# A nanobody interface with a bacterial molybdenum-pterin-binding protein

The target was a bacterial molybdenum-pterin-binding protein: MIEAKISFINSHEGINLIEFTNEIQKFYMLSLELDENIKIHQKVNLSFKSTECLIHKERLNTSFINEFYVKIEAIFQGKIITIVRVKNEFCIFEAQISTKAFNNLNLTTNECIYVYINPSSLFIKEYLC

The starting nanobody, numbered sequentially along its chain, was: QVQLVETGGGLVQPGGSLRLSCAASGFTFDVYAMGWARQVPGKGLEWVSYIGTLGKIKYQDSVKGRFTISRDNAKSTVYLQMNSLKPEDTAVYYCATLDYGYGGEVEFVSWGQGTQVTVSS

Here is the predicted structure of the unmutated complex.
């Protein structure tokens, strides 16, 4: 989960792109509905499914505009699924990828990597005071 | 339009103090990170300090313990209290909005005209 503030709301014809700030980082959520609690200044916890992470060793110019530059803290390799725990000074989370993808990426502990989240996959888990 | 106006620069003796202020307008201040950068003669632009939207504060090593960043969201103002000033702190100081850049580096997005700080006997 990522604590953030709503910083901007861009709306057109029932489609909403909501911008959030987490310290110096910006994140974006695509939403077809605006909860009455979605207002600039509102603090929230953001979340996403660990299975919806795109991982790459290098920066990408991609439609998944939520970018995390993170260090691999731990790798939990299973037969089919590998869990990669990542951290930077703002967040910590886990990504679940196939072990086939893990092997293809050749990931190692302490390596810095990029994780991307689709704006449509980011959601407000809870509103904070 | 985003506007950032720095004040409080000047000439000061080594060991002295200055307080820089940055008045911000044209955007929703409290939901964006703010910081200070400086242009030291003969060097490129370097970050000095930032204050994030959730209260995270960071300083460049060369200024830790001497400089203090703060923000007043009600006044849309960010401050830099500079104590124990040294000749090497001589620079044009810029207030800036910040973002998380390539490779995890701080990226300056918008900045003001700057204010000159000169530390000299």
């Amino acid at each position: 989960m990522i604590e953030a503030k709503i910083s901007f709301i861009n709306s057109h014809e029932g489609i909403n792109l909501i911008e959030f700030t987490n310290e110096i980082q910006k994140f974006y959520m695509l939403s077809l509905e605006l909860d009455e609690n979605i207002k600039i200044h509102q603090k929230v916890n953001l979340s996403f499914k660990s299975t919806e992470c795109l991982i790459h060793k290098e920066r990408l110019n991609t439609s998944f505009i939520n970018e995390f530059y993170v260090k691999i803290e731990a790798i939990f390799q299973g037969k089919i699924i590998t869990i990669v725990r990542v951290k930077n000074e703002f967040c910590i989370f886990e990504a679940q990828i196939s072990t086939k993808a893990f092997n293809n990426l050749n990931l190692t502990t302490n390596e810095c990597i990029y994780v991307y989240i689709n704006p449509s996959s980011l959601f407000i888990k809870e509103y904070l005071c | 339009q985003v506007q950032l106006v720095e004040t409080g620069g000047g000439l000061v003796q080594p060991g002295g103090s200055l307080r820089l202020s940055c008045a911000a307008s044209g955007f929703t201040f409290d939901v964006y990170a703010m910081g200070w950068a400086r242009q030291v003669p003969g060097k490129g632009l370097e970050w000095v300090s930032y204050i994030g939207t959730l209260g995270k504060i960071k300083y460049q090593d060369s200024v830790k313990g001497r400089f203090t960043i703060s923000r007043d969201n009600a006044k849309s103002t960010v401050y830099l209290q500079m104590n124990s000033l040294k000749p090497e702190d001589t620079a044009v100081y810029y207030c800036a909005t910040l973002d998380y850049g390539y490779g995890g580096e701080v990226e300056f997005v918008s900045w003001g005209q700057g204010t000159q700080v000169t530390v000299s006997s």

Every structure and every effect on binding described here was computed, not measured.

## Polar contacts at target Glu89 and His41

The first design changed the binder's lysine 58 to arginine. In the CDR2 loop, Lys58 formed a salt bridge with target Glu89. Predicted binding after the replacement was essentially unchanged, and the starting nanobody remained the incumbent, the best design so far. Arginine made the same bridge, suggesting that either positive side chain served.

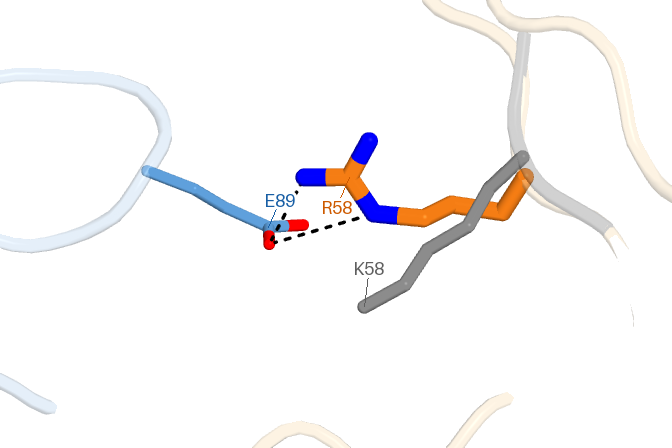
Lysine 58 to arginine beside target Glu89, with the old side chain gray, the new one orange and the target blue. Only one of the repeated predictions is pictured each time, with dashes for its possible hydrogen bonds; the text counts only contacts that most of the models share.

The next design changed aspartate 30 to glutamate in CDR1. Asp30 hydrogen-bonded to target His41 and, through its backbone, to target Lys5. The predicted outcome was a large loss of binding. The complex could not be modelled reliably, so poor accommodation of the longer side chain was only a conjecture.

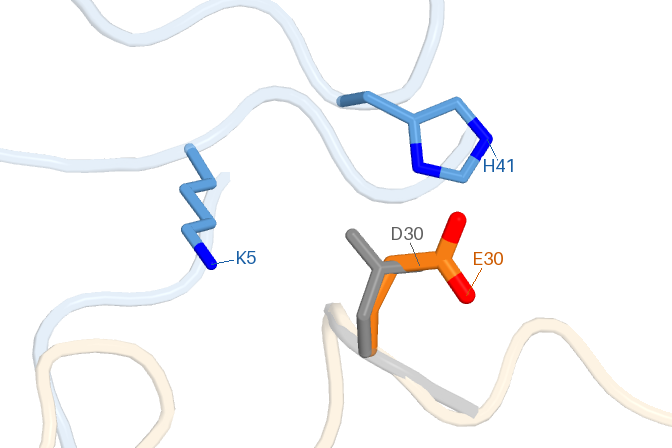
Aspartate 30 to glutamate, overlaid on the incumbent near target Lys5 and His41.

## CDR2 and the surface around target Glu23

Three replacements came together: leucine 54 to phenylalanine, lysine 56 to tyrosine and, in CDR3, aspartate 99 to tryptophan. Leu54 lay against target Glu3, Lys5 and Glu23, Lys56 against target Glu23, Glu89 and Phe90, and Asp99 against target Lys26. In predicted binding, the advantage went to the incumbent by a wide margin. No dependable structure emerged. Removing charges near oppositely charged target residues may have hurt, but no single replacement could be blamed.

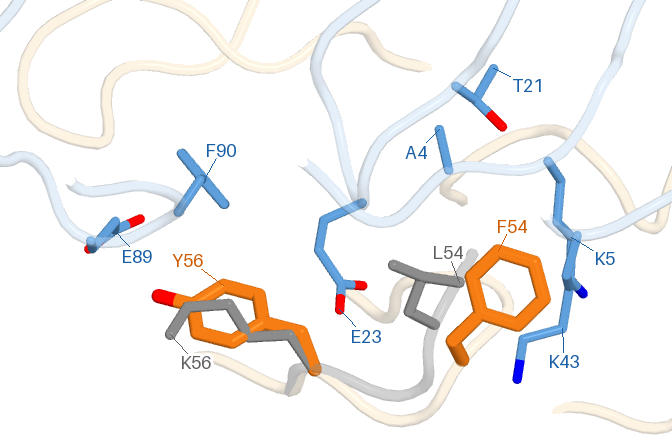
Leucine 54 to phenylalanine and lysine 56 to tyrosine, overlaid on the incumbent near target Lys5, Glu23 and Glu89.

Another design combined leucine 54 to isoleucine, glycine 55 to serine and glycine 103 to arginine. The backbones of Leu54 and Gly55 hydrogen-bonded to target Glu23, and that of Gly103, in CDR3, to target Tyr114. The computed effect was strongly unfavorable for binding, and the nanobody's placement was uncertain. Glycine permits unusual backbone angles, so replacing it might have distorted a loop.

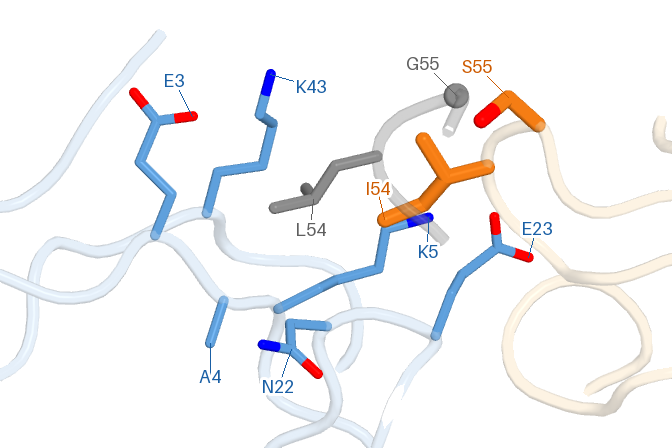
Leucine 54 to isoleucine and glycine 55 to serine near target Glu3, Lys5 and Glu23.

Threonine 53 to serine was tried alone. Thr53 hydrogen-bonded with target Lys5, Thr21 and Glu23 and also pressed against that threonine. Predicted binding went up, and this design became the incumbent. Serine kept hydrogen bonds to all three partners, although it gave up the packing and one bond to target Glu23, while binder Leu54 reached target Ala4. Shedding a methyl group perhaps let the loop settle more comfortably.

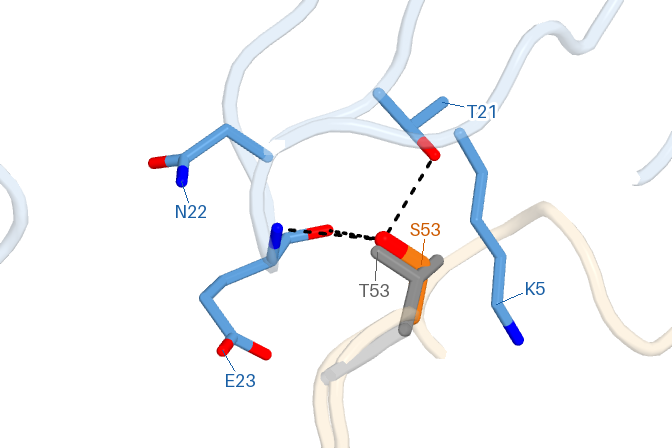
Threonine 53 to serine among target Lys5, Thr21, Asn22 and Glu23.

Tyrosine 50 to leucine was then joined by glycine 101 to aspartate and tyrosine 102 to tryptophan in CDR3. Tyr50 rested on target Ile24 and Tyr102 on target Arg59 and Tyr114, while Gly101 had no lasting partner. Modelled binding after these replacements was sharply reduced. Without a trustworthy arrangement of the complex, the cause stayed unresolved.

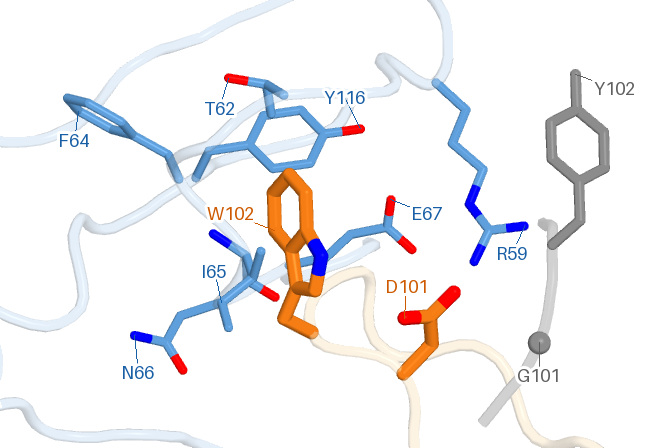
Tyrosine 102 to tryptophan and glycine 101 to aspartate, overlaid on the incumbent near target Arg59, Phe64 and Glu67.

Lysine 56 to glutamate altered the CDR2 side chain lying along target Glu23, Glu89 and Phe90. The outcome was a large predicted loss of binding, with no clear docking geometry. Charge repulsion was a likely reason, since the replacement would have put a carboxylate beside two others.

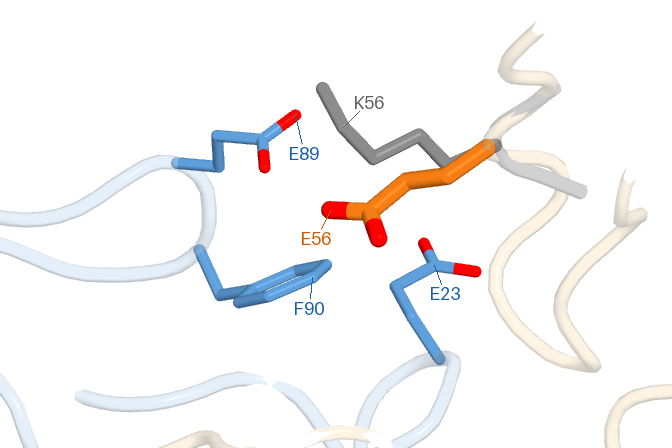
Lysine 56 to glutamate, overlaid on the incumbent near target Glu23, Glu89 and Phe90.

## Packing around target Ile24 and Lys5

Leucine 98 to tryptophan changed a CDR3 residue that only grazed target Ile24. The computed binding comparison heavily favored the incumbent. The variant could not be placed with confidence, and so slight an original contact did not explain the result. The large indole may have disturbed the binder's own loops.

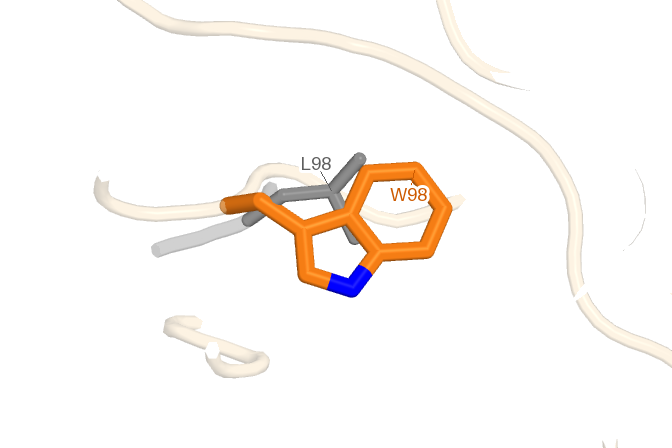
Leucine 98 to tryptophan, overlaid on the incumbent, with no target residue near enough to draw.

The next design carried threonine 28 to serine and valine 31 to leucine in CDR1, with leucine 54 to lysine. Thr28 brushed target Ile40 and His41, Val31 nestled against target Lys5, Ser7 and His41, and Leu54 covered target Glu3, Ala4, Lys5 and Glu23. The predicted effect on binding was highly unfavorable, and no reliable complex formed in the model. Crowding at position 31 or a new positive charge near target Lys5 could have contributed.

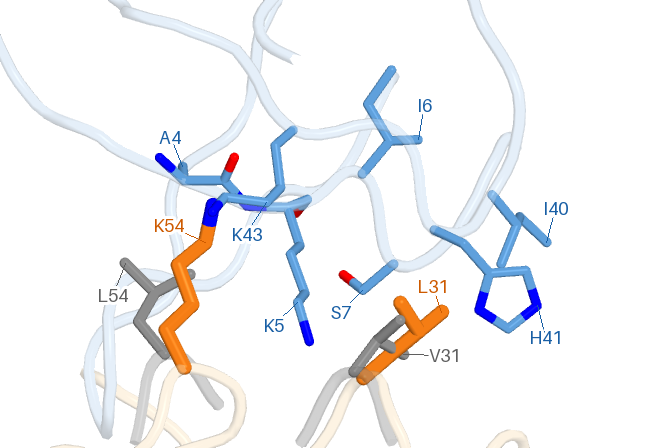
Valine 31 to leucine and leucine 54 to lysine, overlaid on the incumbent near target Lys5, Ser7 and His41.

Valine 31 to threonine came with tyrosine 50 to isoleucine and aspartate 99 to leucine. Val31 occupied the same niche, Tyr50 met target Ile24, and Asp99 lightly contacted target Ile24 and Lys26. Computed binding was far down, leaving the new contacts undefined. Both designs with an aliphatic residue at position 50 had fared badly, hinting at a need for a ring, though neither isolated that replacement.

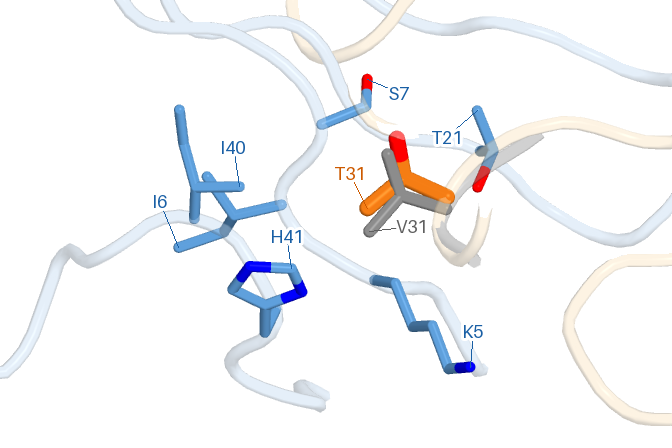
Valine 31 to threonine, overlaid on the incumbent near target Lys5, Ser7, Thr21 and His41.

Tyrosine 50 to tryptophan changed only the CDR2 residue resting on target Ile24. Predicted binding after the replacement improved, and the new incumbent carried both Trp50 and Ser53. The indole spanned target Glu23, Ile24 and Phe90. Binder Val106 also met target Ile24, while binder Val31 lost touch with target Lys5. The broader ring probably covered this partly hydrophobic patch more fully.

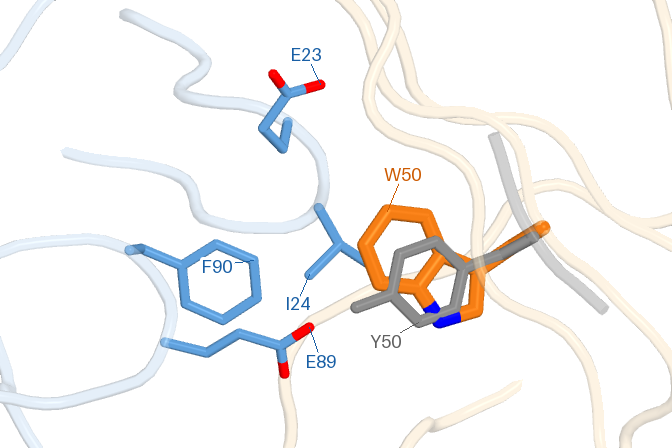
Tyrosine 50 to tryptophan beside target Glu23, Ile24, Glu89 and Phe90.

## The CDR3 and CDR1 surfaces

One design changed tyrosine 102 to glutamine, glycine 103 to phenylalanine and valine 106 to leucine, all in CDR3. Tyr102 leaned on target Arg59, Gly103 skimmed target Tyr69 and Tyr114, and Val106 touched target Ile24. The modelled outcome was a severe loss of binding. The structure was too uncertain for contacts to explain it.

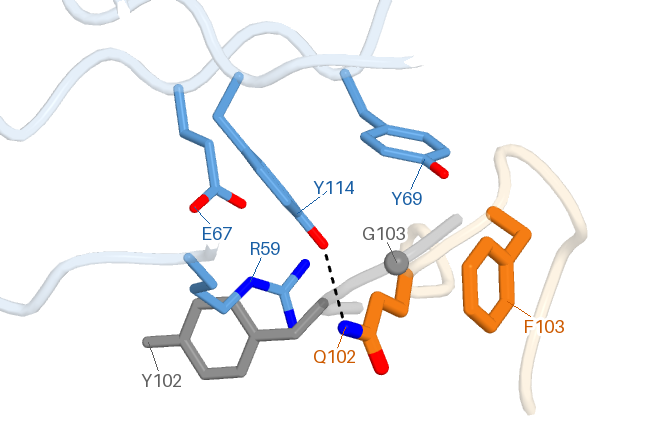
Tyrosine 102 to glutamine and glycine 103 to phenylalanine near target Arg59, Glu67, Tyr69 and Tyr114.

Tyrosine 32 to alanine followed in CDR1. Tyr32 lay across target Ser7, Thr21 and Lys26 and hydrogen-bonded to target Glu19. The advantage in predicted binding stayed with the incumbent. Alanine made no persistent contact, and other interactions shifted, including the loss of a salt bridge from binder Lys56 to target Glu89. A methyl group apparently could not stand in for the ring and its hydroxyl.

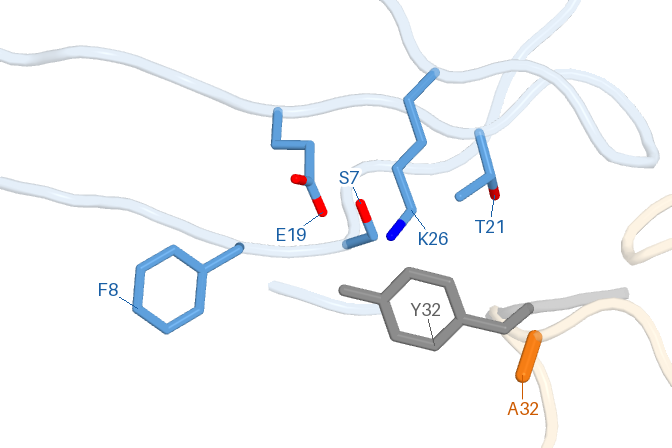
Tyrosine 32 to alanine near target Ser7, Glu19, Thr21 and Lys26.

Aspartate 30 to tyrosine, leucine 54 to histidine and tyrosine 100 to leucine involved all three loops. Asp30 bonded to target His41 and now formed a salt bridge with target Lys5, while Leu54 met target Glu3, Lys5 and Glu23. Tyr100 lay against target Ile24, Gln25 and Phe90, sharing a backbone hydrogen bond with the first. The expected effect was very unfavorable for binding. No convincing complex was found, and removal of the Asp30 charge was just one possible cause.

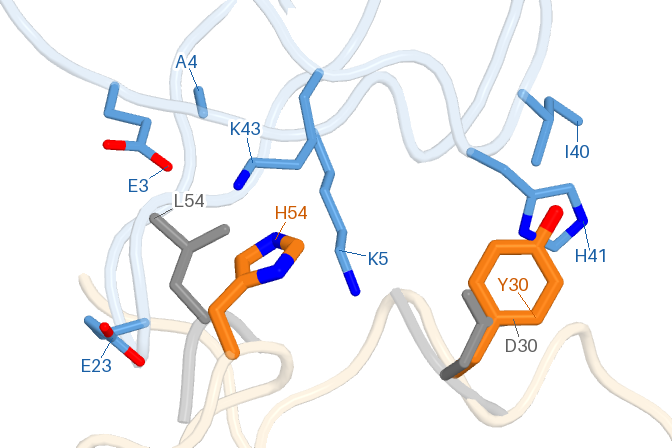
Leucine 54 to histidine and aspartate 30 to tyrosine, overlaid on the incumbent near target Lys5, Glu23 and His41.

Glycine 103 to lysine added a side chain where CDR3 skimmed target Tyr69 and Tyr114. Predicted binding was flat, and glycine was retained. Lysine settled against target Tyr69, but target Ile24 lost its backbone bond to binder Tyr100 and its contact with binder Val106. The gain and losses may have cancelled.

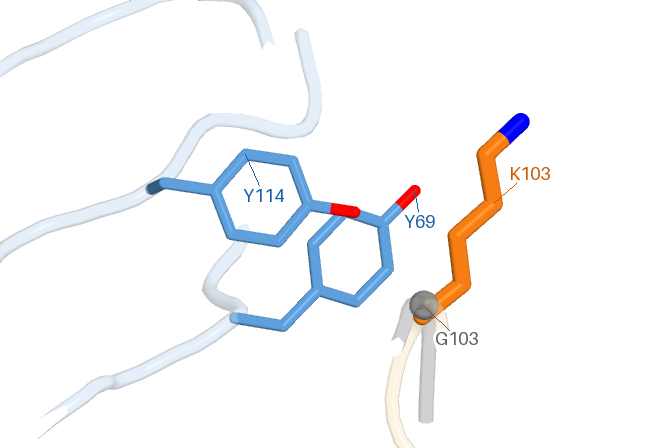
Glycine 103 to lysine beside target Tyr69 and Tyr114.

Aspartate 99 to isoleucine changed a CDR3 residue that now both touched target Lys26 and formed a salt bridge with it. Computed binding after the replacement was reduced. Isoleucine preserved the packing but not the bridge, suggesting that charge pairing mattered here more than nonpolar surface.

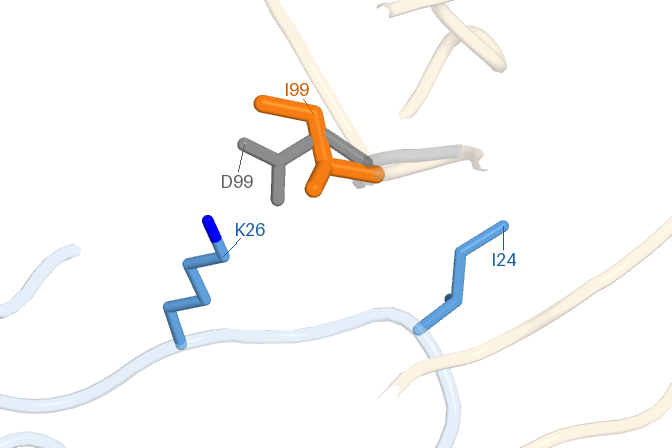
Aspartate 99 to isoleucine beside target Ile24 and Lys26.

Aspartate 30 to glutamate was next combined with tryptophan 50 to tyrosine and tyrosine 100 to tryptophan. Asp30 engaged target Lys5 and His41, while Trp50 and Tyr100 shared target Ile24 and Phe90. The predicted outcome was a large loss of binding. Glu30 held target His41 but not Lys5, Tyr50 reached only target Ile24, and Trp100 kept the packing without the backbone bond. Binder Tyr102 gained a hydrogen bond to target Glu58. Glu30 and Tyr50 had each been the poorer option in single comparisons, so Trp100 was not necessarily at fault.

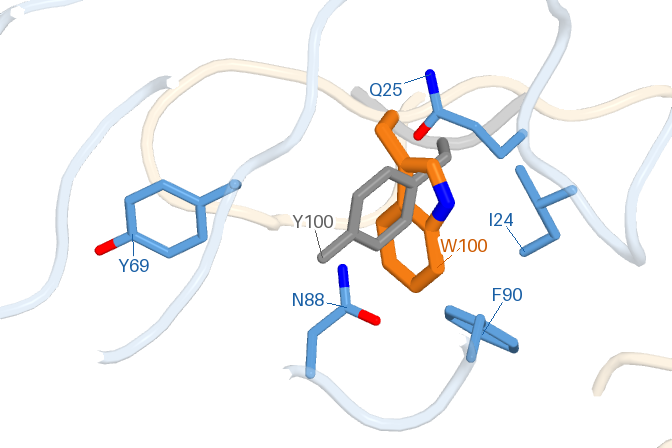
Tyrosine 100 to tryptophan near target Ile24, Gln25, Tyr69 and Phe90.

Leucine 54 to phenylalanine was combined with tyrosine 100 to threonine and valine 106 to proline. Leu54 touched target Glu3, Lys5 and Glu23, Tyr100 touched target Ile24, Gln25 and Phe90, and Val106 touched target Ile24. The advantage in predicted binding went to the variant, which became the incumbent.

Phe54 added contacts with target Ala4 and Asn22, and Pro106 stayed on target Ile24. Thr100 still met target Ile24 and Gln25 but left Phe90, and its backbone bonded to target Arg59 instead of Ile24. Binder Asp30 and Ser53 each lost a backbone hydrogen bond, and Trp50 no longer reached target Phe90. Wider coverage by Phe54 or stiffening by proline might have outweighed these losses, but none of the replacements was tested alone. Phe54 had also appeared in a far poorer design, whose trouble may therefore have lain in its other replacements.

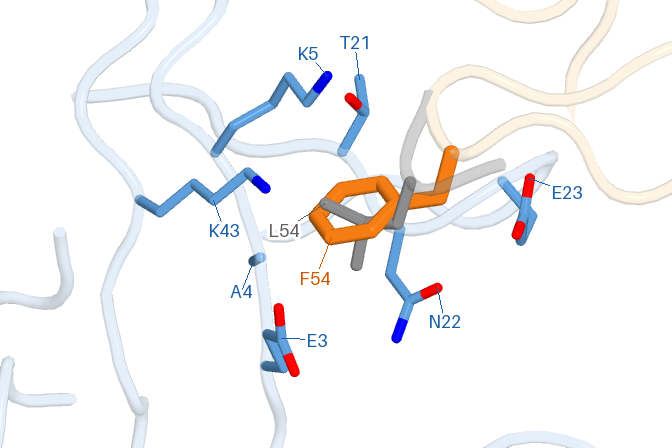
Leucine 54 to phenylalanine near target Glu3, Ala4, Lys5, Asn22 and Glu23.

## The interface as a whole

The best design carried Trp50, Ser53, Phe54, Thr100 and Pro106. Its interface was modelled with confidence, and its predicted binding was far better than that of the starting nanobody.

Its sequence was: QVQLVETGGGLVQPGGSLRLSCAASGFTFDVYAMGWARQVPGKGLEWVSWIGSFGKIKYQDSVKGRFTISRDNAKSTVYLQMNSLKPEDTAVYYCATLDTGYGGEPEFVSWGQGTQVTVSS

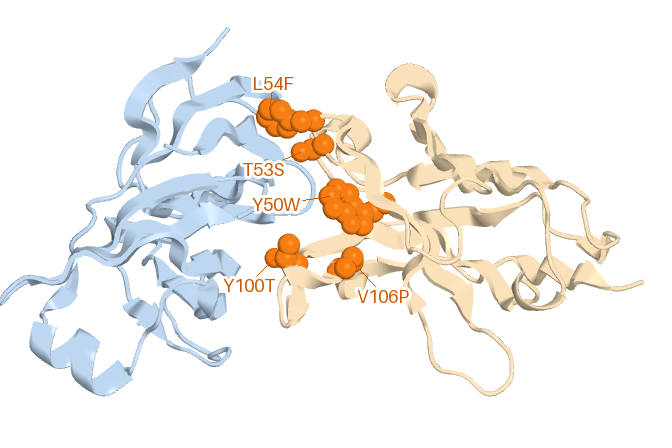
The final complex, with the target pale blue, the binder pale orange and side chains differing from the start as orange spheres.

The predictions favored a binder gathered around target Glu23 and Ile24, with the CDR2 backbone bonded to the glutamate and nonpolar groups surrounding the isoleucine. Single replacements supported a broad aromatic residue at binder position 50, a small serine at 53 and tyrosine over alanine at 32. Phe54, Thr100 and Pro106 were favored as a set.

Around this core, the models preferred complementary charges: a short aspartate at 30 near target Lys5 and His41, aspartate at 99 beside target Lys26, and lysine at 56 facing target Glu89. Lysine and arginine served about equally at 58, as did glycine and lysine at 103. The predictions argued most clearly against glutamate at 30 or 56 and tryptophan at 98, and less severely against removing the ring at 32 or exchanging the acid at 99 for a hydrophobic side chain.